User: The target is the bacterial ethylbenzene dioxygenase beta subunit.

Target sequence: MTSTAAINDVATRPSLALISELEQTLYREARLLDQERHDEWMAMLAEDLFYYMPGVQTRYRNDTTDTVNDLSRMAYYNDDLDMIFTRVERLKTGTAWSEDPPTRYQHLITNIEVELTDRPNEYRVYSNFFAFRSRNERDEDRPLVGSREDTWRHKDGDYLLVKRIITPKWNTLLSKNLNIFL

Starting minibinder: SIPVQLDDGEGYRMVVFIDYDEDEGPIALDVLLRNKKTGEFTAYFLPAYDIYDPDSEEYLDISEIRDLILEYVNTDDPEEKKRIFNEILDIIER

Modelled complex:
């Protein structure tokens, strides 16, 4: 039986402590987002953030507005930190049409894997997300599902998100009004 | 809504959110204009022209702005991007 000490001697493997700290960081991030504590969430973001989620191929039957469909092929997120701040400021204005009644969100984060990188204070973190949305009486509560490939930086005792590449696993129009951070 | 980011190359960023209704299509624009040097935001909320009265000039013509956004996305010329940015802003501030 291989001991835990033998596993930790491999220079290319993350320690159990590092894995636990990043798991807790992702769970805390999810709780902040669920509680709409966006200013605290922004404090978890690095100044050089890259936050990306590609657009899905649109095949929706609304064929009268090809211009709209072309725009929907653009990335849902292609953001630096300033753009994320802009989205948070938009939420504060209360003008998003889909927020009456308020949308309730719940993130479930799972399948967390941690890898070392060639940069000593930066770590690759993979996860899956399962995010529930409930905002209306139409019973169209489809979860948002996908995976994330993150880079997290350890600095001064904290972890900061440097990069998040989100791969969505949905293919329906329900994602047109995406007002949630993943 | 999938936001569109526009930059005039001179310190302003505009972010346009197109709000959709499932049945009616685009119903409003949210536009956030940021002065990147000062950090200040100006916010515009613009109800859709197409939903209420196609002959009315009380609401913004979202189709015109969508066409300009497509032009912006499809050009690499910084001077053309700046021109389109300012044209969208002129319409929005009307």
């Amino acid at each position: 039986m291989t001991s835990t000490a033998a596993i930790n001697d491999v220079a290319t493997r993350p320690s159990l402590a590092l894995i636990s700290e990043l798991e807790q960081t992702l769970y805390r991030e999810a709780r902040l987002l669920d509680q709409e504590r966006h200013d605290e969430w922004m404090a978890m973001l690095a100044e050089d953030l890259f936050y990306y989620m590609p657009g899905v191929q649109t095949r929706y039957r609304n064929d009268t507005t090809d211009t709209v469909n072309d725009l929907s092929r653009m990335a849902y997120y292609n953001d630096d930190l300033d753009m994320i701040f802009t989205r948070v400021e938009r939420l504060k204005t209360g003008t998003a049409w889909s927020e009456d009644p308020p949308t309730r969100y719940q993130h479930l984060i799972t399948n967390i894997e941690v890898e070392l990188t060639d940069r000593p204070n930066e770590y690759r973190v993979y996860s899956n997300f399962f995010a529930f949305r409930s905002r209306n009486e139409r019973d169209e509560d489809r979860p948002l599902v996908g995976s994330r490939e993150d880079t997290w930086r350890h600095k001064d005792g904290d972890y900061l998100l440097v990069k998040r590449i989100i791969t969505p696993k949905w293919n329906t129009l329900l994602s047109k009004n995406l007002n949630i951070f993943l | 809504s999938i936001p569109v980011q526009l930059d005039d190359g001179e310190g302003y960023r505009m972010v346009v959110f197109i709000d959709y209704d499932e049945d009616e299509g685009p119903i409003a624009l949210d536009v956030l204009l940021r002065n990147k040097k000062t950090g200040e935001f100006t916010a515009y909320f613009l109800p859709a022209y197409d939903i209420y009265d196609p002959d009315s000039e009380e609401y913004l013509d979202i189709s015109e702005i969508r066409d300009l956004i497509l032009e912006y996305v499809n050009t690499d010329d910084p001077e053309e991007k700046k021109r389109i940015f300012n044209e969208i802003l002129d319409i929005i501030e009307r």

Reply: Every structure and binding effect discussed here is predicted rather than measured.

User: Could swapping in D19W and R66V weaken the binder's interaction with the target?

Reply: Yes, it likely weakens it greatly. Binder D19 forms a salt bridge with target R90, while binder R66 only grazes the target. The variant has no reliable pose. Trading that bridge for a bulky ring is a plausible cause, but neither swap is tested alone.

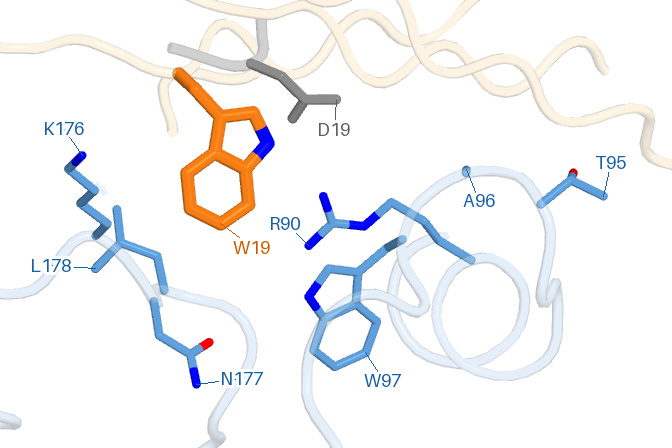
D19W near target R90 and W97, with the old side chain gray, the new one orange and target residues blue. The close-ups each come from a single predicted structure, whose polar contacts are dashed; some don't hold up in repeat predictions, and the text doesn't count them.

User: Summarise the binding consequence of D19E with R34L.

Reply: Sharply reduced predicted binding, with no dependable pose. Glutamate keeps the charge facing target R90 but is longer, and leucine cannot reproduce binder R34's salt bridge to target D82. Either could be responsible. The starting design remains the incumbent.

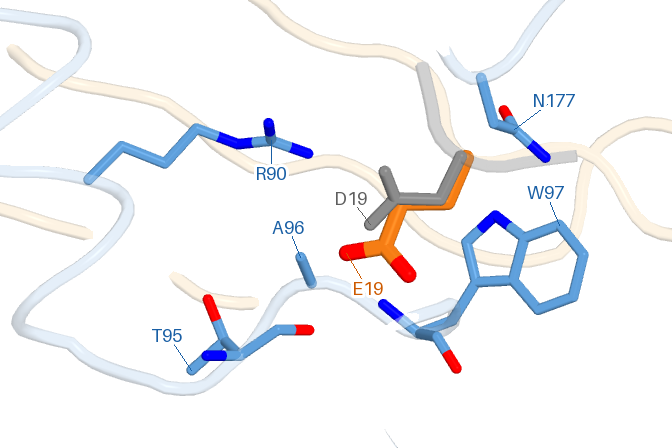
D19E laid onto the earlier pose, near target R90 and W97.

User: If Q5R goes in, is the complex more or less stable?

Reply: More stable, as modelled. Binder Q5 hydrogen-bonds to the backbone of target N78. Arginine instead forms salt bridges with target D80 and D82, still resting against M83, although binder R13 loses its own bridge to D80. A long, positive side chain appears to suit this acidic patch. Q5R joins the incumbent.

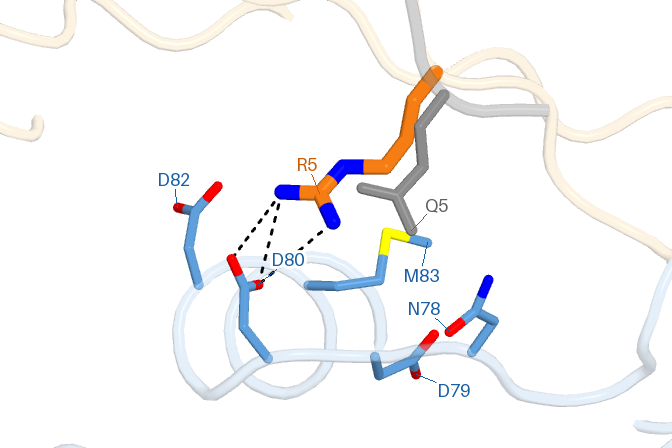
Q5R beside target N78, D80, D82 and M83.

User: What are F17A and N74Q likely to do to binding?

Reply: Likely diminish it severely, with no convincing pose. Binder F17 lies against target M83, T86, R87 and R90, whereas binder N74 has no steady contact. Removing the ring probably leaves a hollow, though this step doesn't separate the swaps.

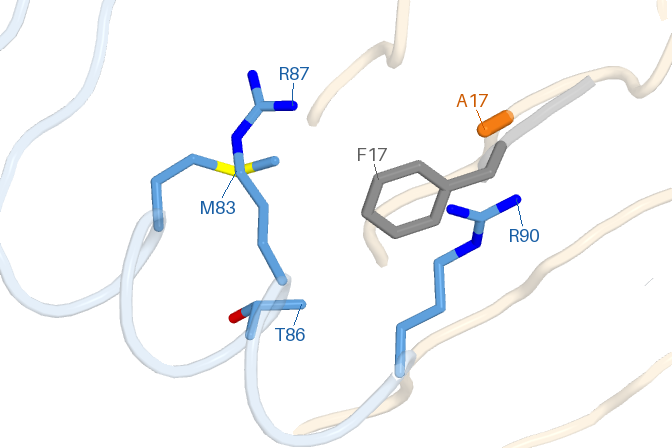
F17A laid onto the earlier pose, beside target M83, T86, R87 and R90.

User: Could L32A weaken the interaction?

Reply: Yes, it likely weakens it drastically. Binder L32 nestles against T86, E89 and R90 on the target helix, and with alanine the binder cannot be reliably placed. Those polar residues also offer nonpolar carbon surfaces, which a lone methyl is presumably too short to cover.

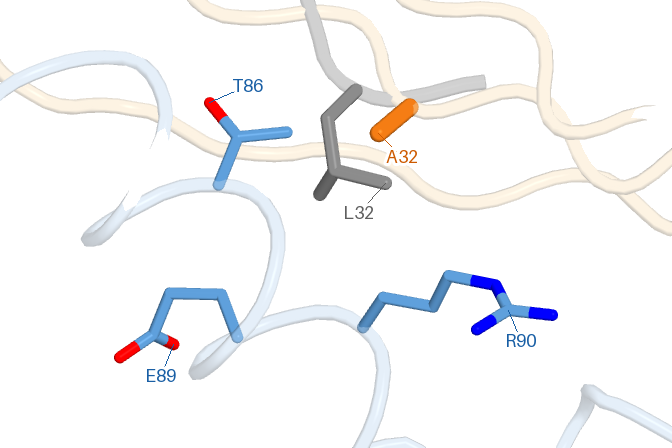
L32A facing target T86, E89 and R90.

User: Summarise the consequence of Y20L with I51V.

Reply: Essentially unaltered predicted binding, so neither is kept. Binder position 20 trades contact with target K176 and a backbone hydrogen bond to N177 for contact with target Y60. Binder position 51 lets go of target W97. Gains and losses, including some elsewhere, may offset each other.

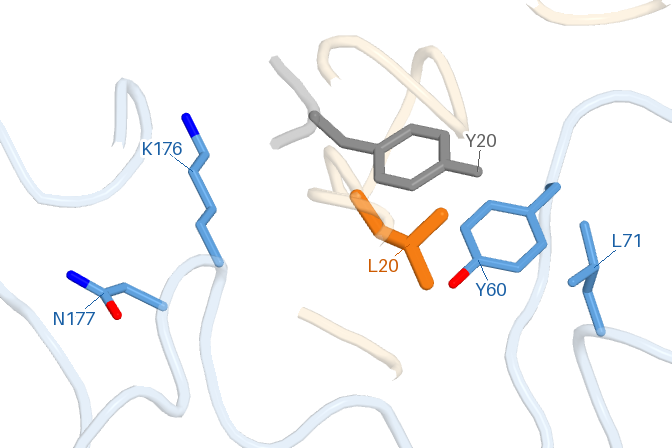
Y20L among target Y60, K176 and N177.

User: With I2D in the binder, is the complex more or less stable?

Reply: About equally stable, by prediction. Binder I2 touches target S72, M74 and Y76; aspartate meets target A75 instead as the pose shifts. This end of the binder seems adaptable. The incumbent keeps I2.

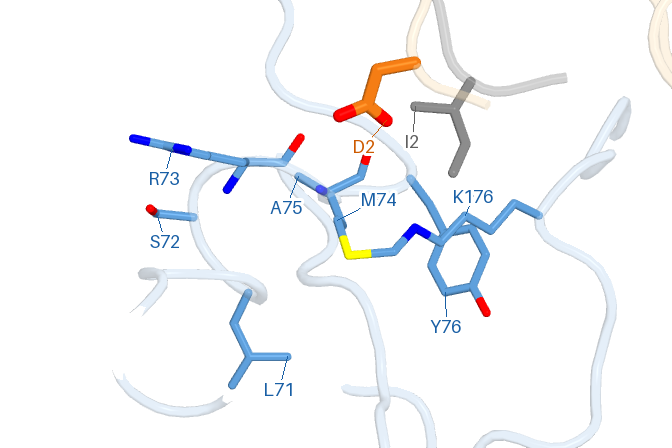
I2D near target S72, M74, A75 and Y76.

User: What are L32Q and I51L likely to do?

Reply: Likely diminish binding a great deal. Binder Q32 keeps target T86 but loses E89 and R90, binder L51 leaves target W97, and binder F41 comes off target F85 and T86. New contacts from the binder's second helix don't compensate. An earlier step tolerates losing that W97 contact, so the polar glutamine is the likelier culprit.

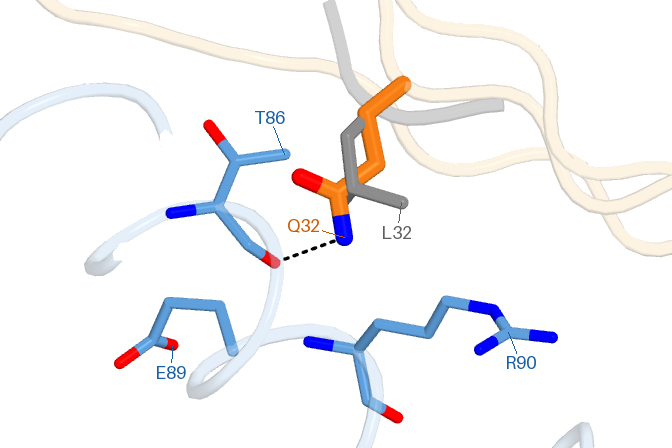
L32Q opposite target T86, E89 and R90.

User: Could D30F with F41R weaken the interaction?

Reply: Yes, it likely weakens it badly, and no trustworthy pose emerges. The pair removes binder D30's salt bridge to target R90 and puts a charge where binder F41 covers target F85, T86 and E89. The blame cannot be divided.

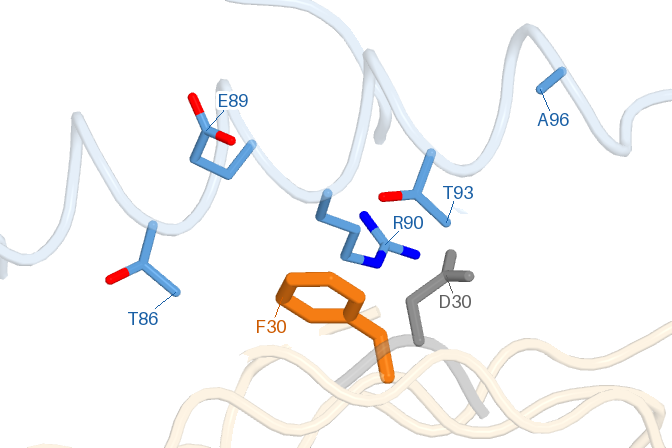
D30F near target E89, R90 and T93.

User: Summarise the effect of I27L with L32W.

Reply: Greatly reduced binding is expected. Binder position 27 loses target W97, while W32 keeps leucine's partners and adds target T93. Polar contacts even appear elsewhere, so the contacts don't readily explain the drop. Tryptophan may fit awkwardly, or I27 may matter.

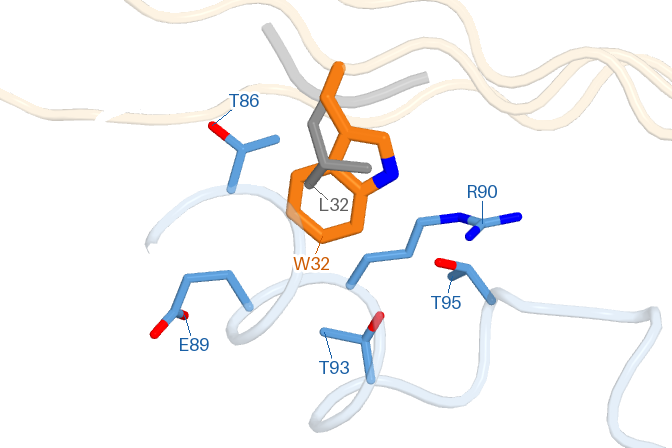
L32W beside target T86, E89, R90 and T93.

User: If Y20D goes in, is the complex more or less stable?

Reply: About equally stable, as computed, so the incumbent stands. Aspartate gives up binder Y20's contacts with target K176 and N177, and binder R5 slips off target M83. As with Y20L, the tyrosine looks dispensable.

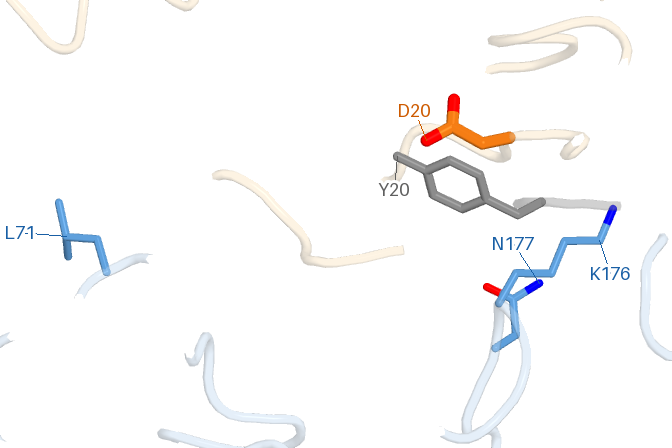
Y20D near target L71, K176 and N177.

User: What are P3A and I69L likely to do?

Reply: Likely enhance binding. Binder P3 sits against target M83 and R87, which alanine merely brushes. Binder L69 reaches target L71, whereas the incumbent's I69 has no steady contact. Binder V73 also gains target V68 and M74, and binder N74 gains target T67. Better seating of the second helix may explain it, though neither swap earns sole credit. Both carry forward.

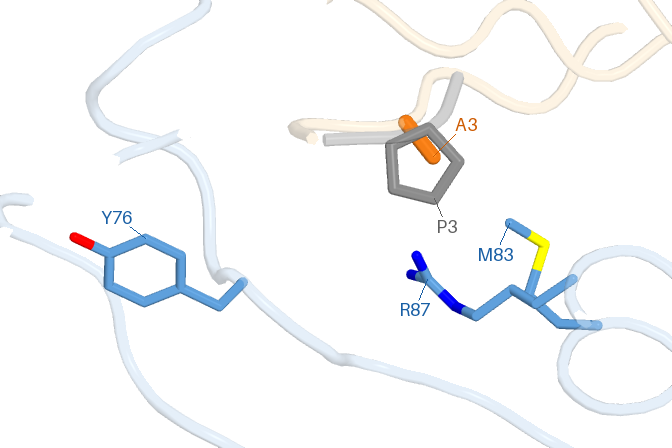
P3A beside target Y76, M83 and R87.

User: Could D30V with D76E weaken the interaction?

Reply: Unlikely; it should stay similar. Binder V30 loses the salt bridge to target R90 but still touches it and adds target W97, so packing may substitute for charge. Binder position 76 has no steady contact either way. Neither swap is kept.

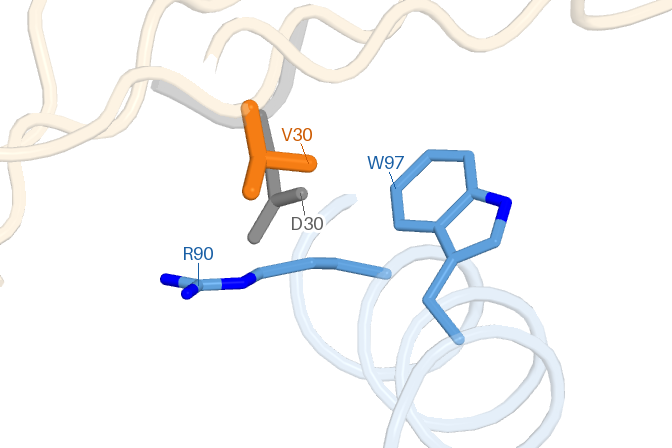
D30V next to target R90 and W97.

User: Summarise the consequence of R5N.

Reply: Much reduced predicted binding. Asparagine hydrogen-bonds to target D79 and the N78 backbone but forfeits arginine's salt bridge to D80. The pose shifts, and binder S1 and V15 lose contacts. Although binder R13 picks up target D80, both amides tried at position 5 trail arginine, suggesting that charge and reach matter.

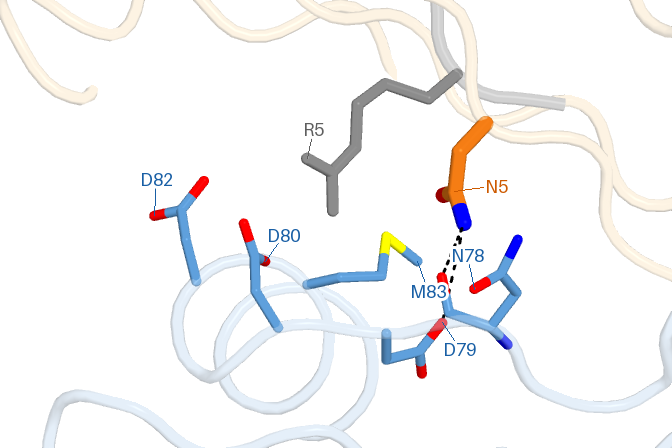
R5N among target N78, D79, D80 and D82.

User: With A3L and L70V, is the complex more or less stable?

Reply: Far less stable, by prediction, with no credible pose. Binder L70 lies along target V68, N69, D70 and L71, which the shorter valine may fail to span. Alternatively, leucine at binder position 3 may crowd a spot that accepts alanine or proline.

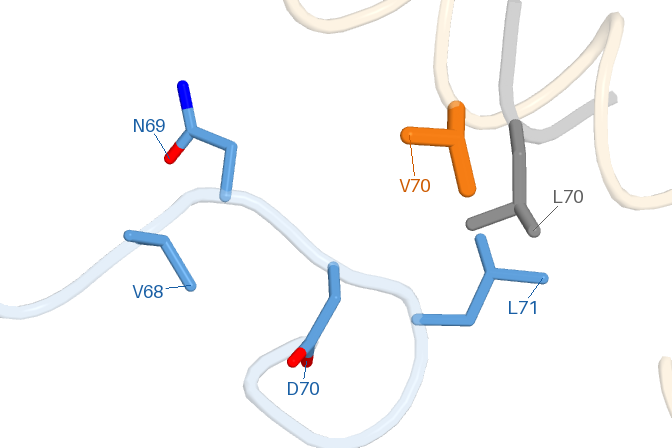
L70V alongside target V68, N69, D70 and L71.

User: What are R13K and F45H likely to do?

Reply: Likely enhance binding. Binder K13 keeps the salt bridge to target D82 but drops arginine's hydrogen bond to T86. Binder F45 leans on target W97; histidine instead sits against target T93 and G94, hydrogen-bonding to T93's side chain and backbone. A polar ring plausibly suits that spot, though its effect isn't isolated. Both enter the incumbent.

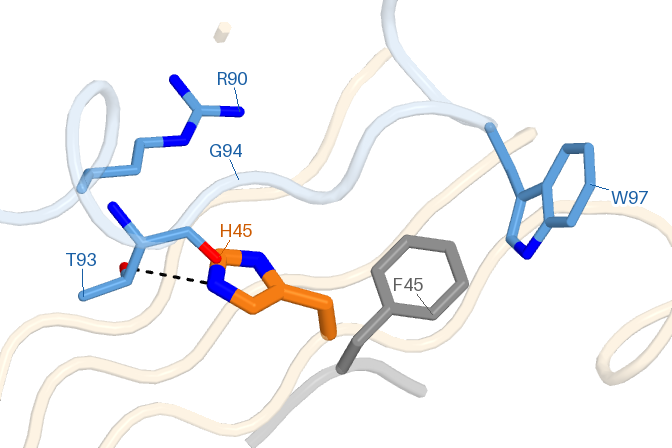
F45H near target T93, G94 and W97.

User: Could F17L weaken the interaction?

Reply: Yes, it likely weakens it severely, leaving no reliable pose. Leucine is still hydrophobic, but like alanine it lacks the broad ring that binder F17 spreads over target M83, T86, R87 and R90. Size and shape seem essential here.

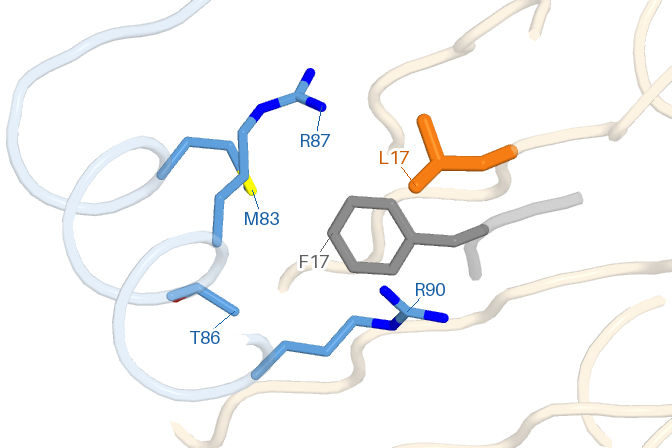
F17L facing target M83, T86, R87 and R90.

User: Which design comes out best overall?

Reply: The one carrying P3A, Q5R, R13K, F45H and I69L. It is predicted to bind far better than the start, with a confidently modelled interface.

Final sequence: SIAVRLDDGEGYKMVVFIDYDEDEGPIALDVLLRNKKTGEFTAYHLPAYDIYDPDSEEYLDISEIRDLLLEYVNTDDPEEKKRIFNEILDIIER

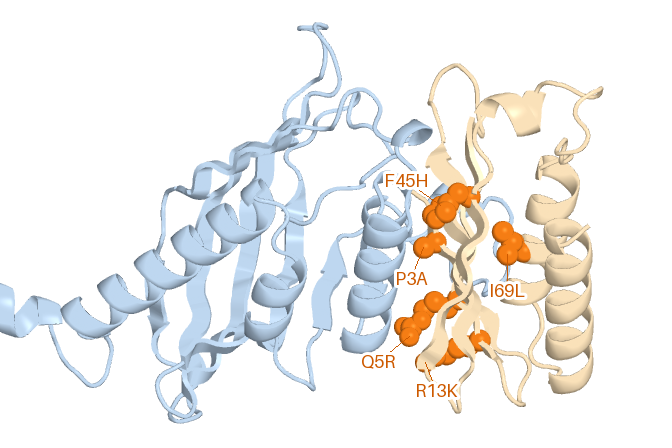
The whole final complex, target pale blue and binder pale orange, with side chains that differ from the start as orange spheres.

User: What does this target want from a binder?

Reply: The predictions favor a well-fitted hydrophobic sheet face against the target helix from M83 to R90. Single swaps support the binder's aromatic F17 and medium-sized L32, with V15 and F41 packing alongside. They also favor positive charge facing target D80 and D82, most clearly binder R5, accompanied by K13 and R34.

Paired swaps give more tentative support to aspartate at binder position 19 facing target R90, histidine at 45 by target T93, a small residue at 3, and leucines at 69 and 70 against target V68 to L71. Binder positions 2, 20 and 30 tolerate some change.

The predictions argue against shrinking binder F17 or L32 and against a neutral amide at position 5. Less certainly, they discourage a polar or oversized residue at 32 and removing the charges at 19 and 34.